The site on this HigB family toxin, from a type II toxin-antitoxin system of Verrucomicrobiota, sets hydrophobic strand residues among arginines. A binder must cover the nonpolar surface while compensating any charges it removes from water. Nothing here is assayed: structures and binding effects alike are computed.

Target sequence: MRIITRKFLEAAKRTHAKARAPLDHWFRITRAAQWRDFNQTRKTFAHADQVTAKSGRIVTVFNITNDFRLITAIHYNRQEVFTMRFLTHAEYSKNTWIASL

Starting antibody Fv: VH: QVQLVQSGAEVKKPGASVKVSCKASGYTSDDYELSWVRQAPGQGIEWMGWIDVGDDQTNYAQKVQGRVTMTTDRSTSTAYMDLRSLRSDDTAVYYCARSAETEDEFGYFYEPLAVWGQGTTVTVSS VL: DVVMTQSPLSLPVTLGQPASISCRSSQSLVGYDGNDYLNWFQQRPGQSPRRLIYKASTRDSGVPDRFSGSGSGTDFTLKISRVEAEDVGFYYCMQDNFPSYTFGGGTKVEIK

Here is the predicted structure of the unmutated complex.
């Protein structure tokens, strides 16, 4: 998958030092992956989840340890993953991010 | 404004290789998509592939897969397209073309082929 | 690869009159976000191509509003409301909904 963008991930790693190694792992695995649908995404990351945002847009949420959530959109036809939000578990659990998407 | 300046015209024999350069100048982001396309004389436009300048990932068109290599040199803001095992039907004008980048509430996006170089004529003849 | 079919191949027009160019794709260009991943390019004689329209209907910066894009799914149209002398050249559609970008065969616009 093509990840758009690394700049977003670098900013997340600067803000959350504990997420650095887990985000590098997620990036390496995802960059090498060729997911055609969510079933294949979940075979790679068993805890990945699909959520419908307020806009009707479908996002894919990845666990980055128990402490963090990476919110993405996936364009399977183009083999692209868009990084949209990086949240602590506390921020994610408030569900305020759903309204902004 | 971003400008793309390409290397000069090339004349090659069948079986040789050609390496075309594309130098970016002006304001440019660190992360963008750069495509290479070609246009044979009197013909339409054919996409050859892109390189993601942010992470050096490439995607090549099937027609040139195995014969093309796209690279970047970030220290000089220059991209390269190397086409090997040249044939007479590789005679074309070669263009580099980069994305426009947008950022909104949904993230960061590339809109492809927004800014074009001036073109490089490559002639392959015996 | 997605096949892009343009019509007409040649379009002679009178100055000040409208022009319309059709583009059809072999597969739907509706992306994950509901947008149509279809672009229009202009190539004036002796020049590099220039993007006019992206996402089917969004004009690029500096493109005159006499250019408009419409359509969805597999059928798309570029319109020039009033053709000017500077509009002479070739026009290409291109899809970017799939990994390999593909162009239409082109349409030559010329003044009759």

Numbering is sequential along each chain. Heavy-chain and light-chain residues belong to the binder, and the template is the best design so far.

## Mutant 1

With light-chain Y37R (CDR-L1) and N97R (CDR-L3) in place, predicted binding is far weaker than for the template. Originally, Tyr37 rests against target His75 and Asn97 hydrogen-bonds to it. The mutant cannot be placed reliably, perhaps because it brings positive charges to a basic surface.

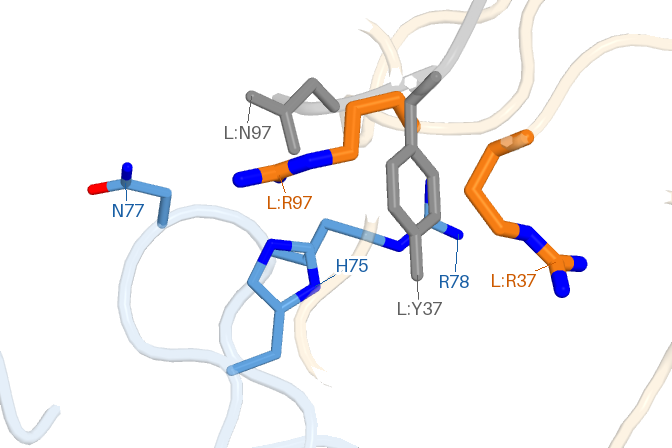
Light-chain N97R and Y37R near target His75, Asn77 and Arg78, with old side chains gray, new ones orange and target residues blue. Here and below, any dashes link polar atoms that lie close in one sampled model; a bond that most other predictions lack is treated as absent in the text.

## Mutant 2

Heavy-chain D52W (CDR-H2) with light-chain T58N (CDR-L2) is expected to strengthen the complex. Trp52 gives up a salt bridge to target Arg2 but still lies against it and reaches Ile4. Heavy-chain Tyr110 leaves target Arg2, meets Phe82 and hydrogen-bonds to Arg78 and Glu80. Position 58 has no lasting contact either way, so nonpolar burial by Trp52 is a plausible, unisolated cause. Both replacements enter the template.

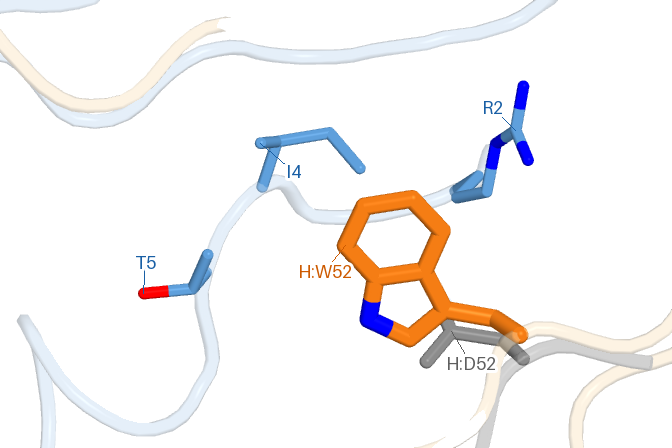
Heavy-chain D52W beside target Arg2, Ile4 and Thr5.

## Mutant 3

Following heavy-chain F106L and Y108G in CDR-H3, the modelled complex is less stable. Leu106 keeps target Met84 but loses Leu101, while Gly108 forfeits the tyrosine's contacts with target Ile4 and Thr5. The binder shifts, suggesting that one or both rings help seat it. The template stands.

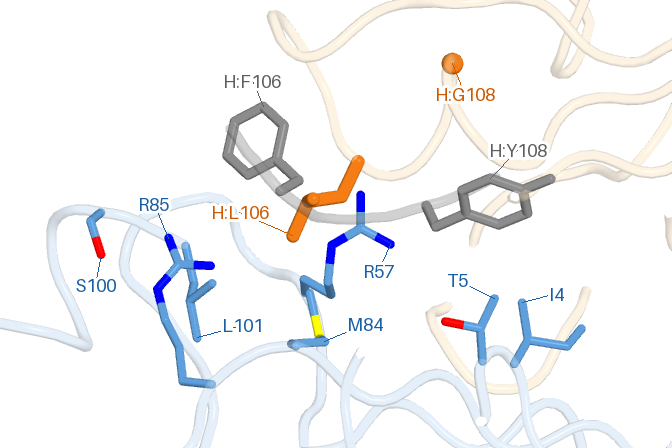
Heavy-chain F106L and Y108G with target Ile4, Thr5, Met84 and Leu101.

## Mutant 4

The mutant carrying heavy-chain F109Y (CDR-H3) and light-chain Y32H (CDR-L1) seems, by prediction, to bind far less strongly than the template. Tyr109 leaves target Phe82 to hydrogen-bond with Arg57. His32 touches target Tyr76 instead of Ala73, Ile74, His75 and Phe82. Withdrawing both rings from Phe82 may explain the loss.

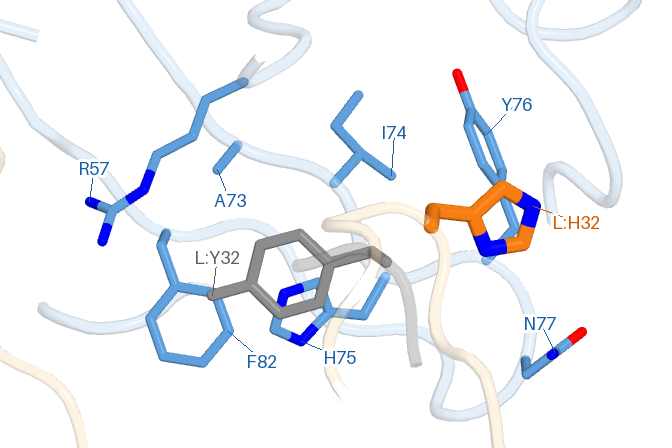
Light-chain Y32H near target His75, Tyr76 and Phe82.

## Mutant 5

As long as light-chain D96Y and F98Y in CDR-L3 are included, the binder is predicted to outbind the template. Tyr96 retains the backbone hydrogen bond to target Arg78 without the salt bridge, and Tyr98 preserves contact with target Asn77. Light-chain Tyr37 now also leans on Arg78, though these contacts do not clearly explain the gain. Both replacements are kept.

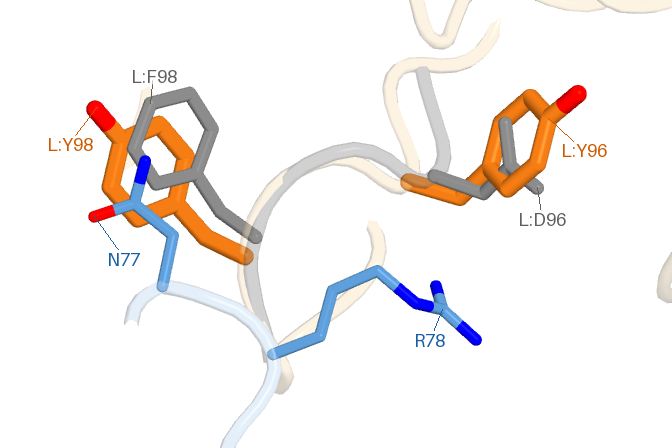
Light-chain F98Y and D96Y beside target Asn77 and Arg78.

## Mutant 6

Given heavy-chain D30T (CDR-H1) and Q57Y (CDR-H2), affinity is expected to increase. Thr30 loses the salt bridge to target Lys7 and only grazes it. Whereas Gln57 touches just target Arg2, Tyr57 also covers Met1 and Arg31 and hydrogen-bonds to their backbones. This broader contact probably outweighs the lost ion pair, and both replacements are carried forward.

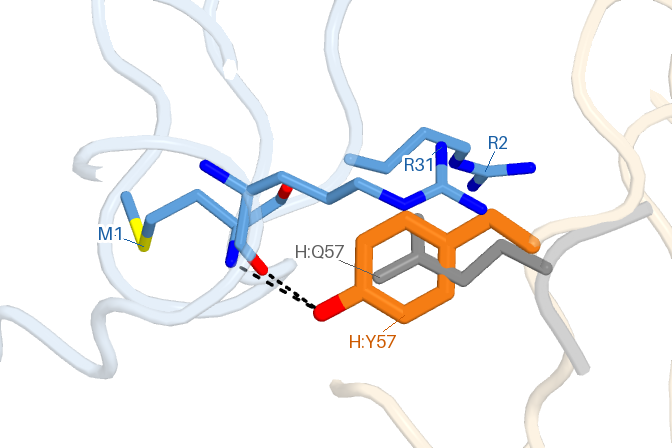
Heavy-chain Q57Y with target Met1, Arg2 and Arg31.

## Mutant 7

With heavy-chain W52V and light-chain Y37W in place, computed binding is much weaker than for the template. Val52 retains target Arg2 but loses Ile4, and heavy-chain Asp55 loses its backbone hydrogen bond to target Arg31. Trp37 keeps the tyrosine's target partners, His75 and Arg78. Valine may be too short, although a cost from the bulkier Trp37 cannot be excluded.

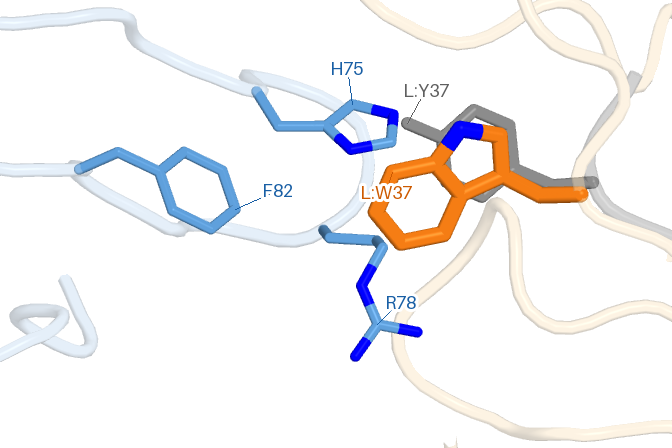
Light-chain Y37W near target His75, Arg78 and Phe82.

## Mutant 8

Heavy-chain Y110F (CDR-H3) with light-chain Y37G is expected to weaken the complex greatly. Phe110 stays against the target but lacks the hydroxyl, and hydrogen bonds to Arg2, Arg78 and Glu80 disappear, as does contact with Phe82. Gly37 no longer reaches target His75 or Arg78. Either loss could dominate.

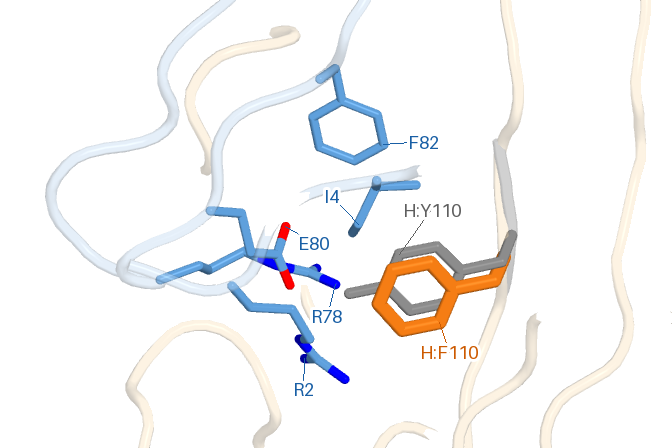
Heavy-chain Y110F among target Arg2, Ile4, Arg78, Glu80 and Phe82.

## Mutant 9

Following heavy-chain W50Q (CDR-H2) and light-chain Y101D (CDR-L3), the predicted complex is far less stable. Trp50 lies against target Arg2, which Gln50 merely brushes. Asp101 exchanges a hydrogen bond to target Arg78 for a salt bridge, while heavy-chain Tyr57 loses its hydrogen bonds to the target backbone. New charge pairing apparently cannot repay these losses.

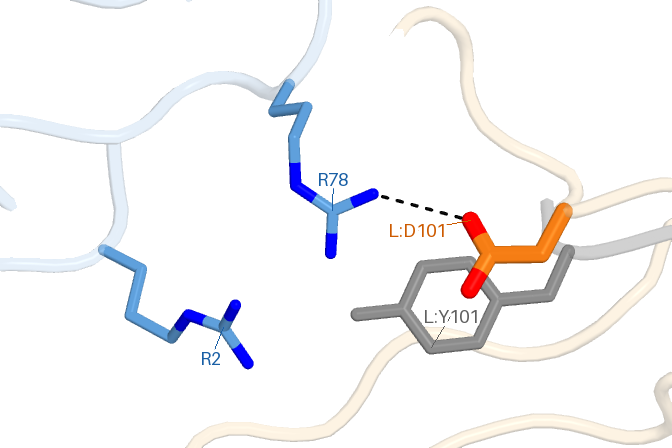
Light-chain Y101D with target Arg2 and Arg78.

## Mutant 10

The light-chain Y32L and Y37E mutant appears in the model to bind far less strongly than the template. Leu32 retains target His75 and Phe82 and adds Ala73. Glu37 hydrogen-bonds to target His75 but abandons Arg78. The contacts explain so large a drop poorly, though ring shape or the cost of burying a carboxylate may matter.

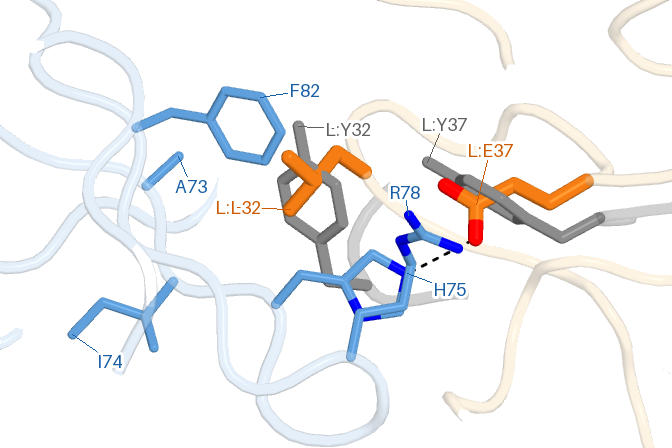
Light-chain Y32L and Y37E near target Ala73, His75, Arg78 and Phe82.

## Mutant 11

As long as it carries heavy-chain G54Q (CDR-H2) and light-chain N97K, the binder is predicted to fall far short of the template. There, Gly54 skims target Arg6 and Asn97 hydrogen-bonds to target His75. No dependable pose emerges for the mutant. The echo of N97R suggests that a long cation is unsuitable at position 97, although neither replacement is tested alone.

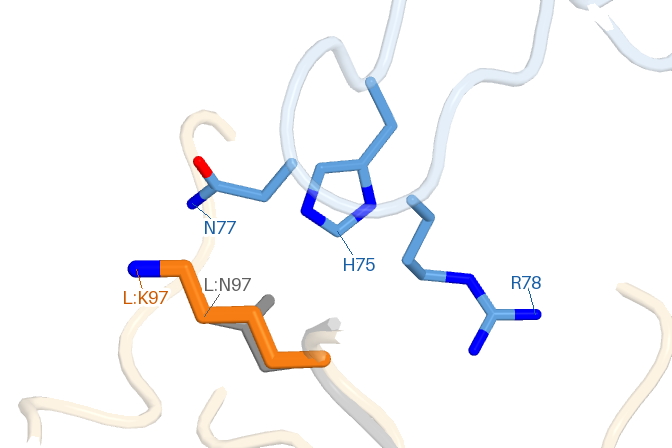
Light-chain N97K, laid onto the template's pose, near target His75, Asn77 and Arg78.

## Mutant 12

Given heavy-chain D55E (CDR-H2) and Y110I, affinity is expected to decrease. Glu55 keeps the salt bridge to target Arg31 and touches Arg6, but loses the backbone hydrogen bond. Ile110 scarcely reaches target Arg2 and makes none of the tyrosine's hydrogen bonds. Both losses plausibly contribute.

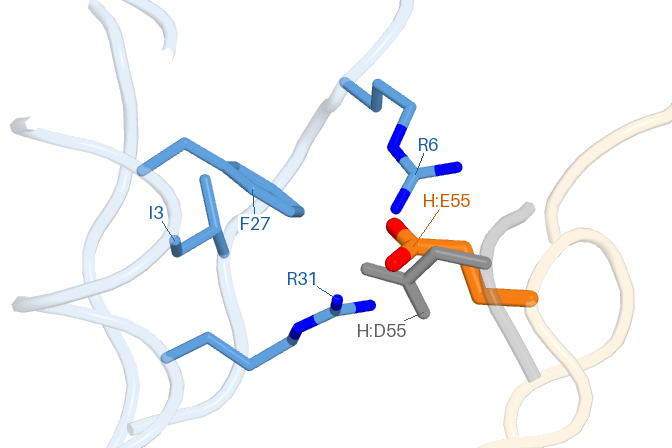
Heavy-chain D55E beside target Arg6, Phe27 and Arg31.

## Mutant 13

With heavy-chain D55Y and F109T in place, modelled binding is far weaker than for the template. The replacements remove the carboxylate paired with target Arg31 and the ring against target Phe82. The mutant's placement is too uncertain to assign new contacts.

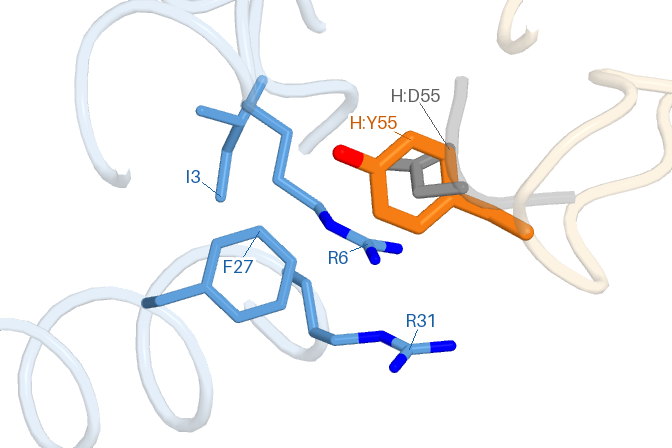
Heavy-chain D55Y near target Arg6, Phe27 and Arg31.

## Mutant 14

Heavy-chain W52E with F109I is expected to weaken the complex severely. Glu52 forms a salt bridge with target Arg2 but surrenders the tryptophan's packing against Arg2 and Ile4. Ile109 loses target Phe82. Aromatic coverage may thus be worth more here than an added ion pair.

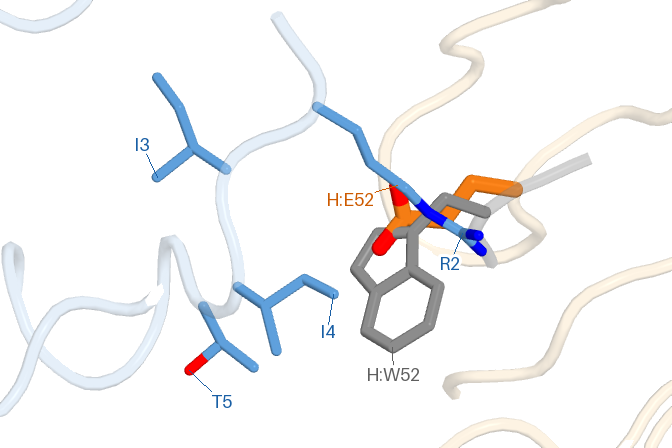
Heavy-chain W52E beside target Arg2 and Ile4.

## Mutant 15

Following light-chain Y32S and Y98Q, the computed complex is much less stable. Ser32 trades target His75 and Phe82 for hydrogen bonds to Asn77, which Gln98, unlike Tyr98, hardly contacts. Light-chain Tyr37 and Asn97 also release target His75, so exposure of this patch is a likely cause.

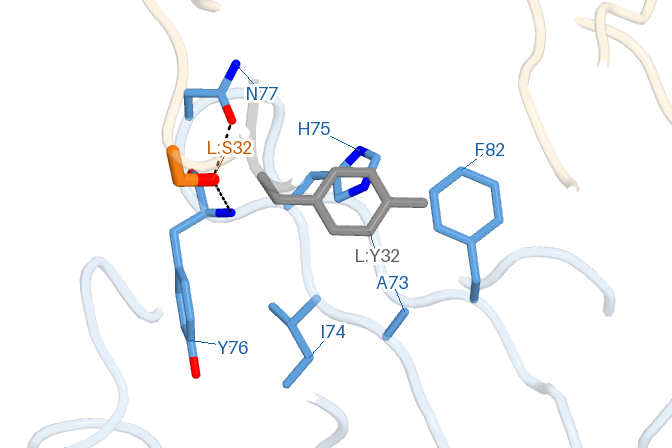
Light-chain Y32S near target His75, Asn77 and Phe82.

## Final design

The best design is mutant 6, predicted to bind far better than the starting Fv, with a confidently modelled interface. It carries heavy-chain D30T, D52W and Q57Y and light-chain T58N, D96Y and F98Y.

Final sequence: VH: QVQLVQSGAEVKKPGASVKVSCKASGYTSTDYELSWVRQAPGQGIEWMGWIWVGDDYTNYAQKVQGRVTMTTDRSTSTAYMDLRSLRSDDTAVYYCARSAETEDEFGYFYEPLAVWGQGTTVTVSS VL: DVVMTQSPLSLPVTLGQPASISCRSSQSLVGYDGNDYLNWFQQRPGQSPRRLIYKASNRDSGVPDRFSGSGSGTDFTLKISRVEAEDVGFYYCMQYNYPSYTFGGGTKVEIK

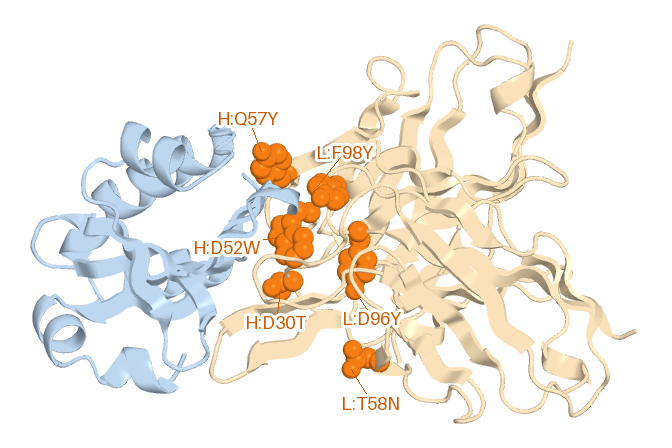
The final complex, with the target pale blue, the binder pale orange and side chains that differ from the start as orange spheres.

The predictions favor aromatic side chains over the target's strands and arginines, though paired replacements leave individual contributions inferred. Heavy-chain Trp50, Trp52, Tyr57 and Tyr108 cover the target's N-terminal segment, and heavy-chain Phe106 its C-terminus. Heavy-chain Phe109 and light-chain Tyr32 and Tyr37 cover the patch around target His75 and Phe82.

The favored polar groups are the heavy-chain Tyr110 hydroxyl among target Arg2, Arg78 and Glu80, acidic heavy-chain Asp55 at target Arg31, neutral light-chain Asn97 at target His75, and light-chain Tyr101 at target Arg78. The predictions argue against long cations at light-chain position 97, against shrinking the interface rings, and against trading those rings for salt bridges merely because the target is basic.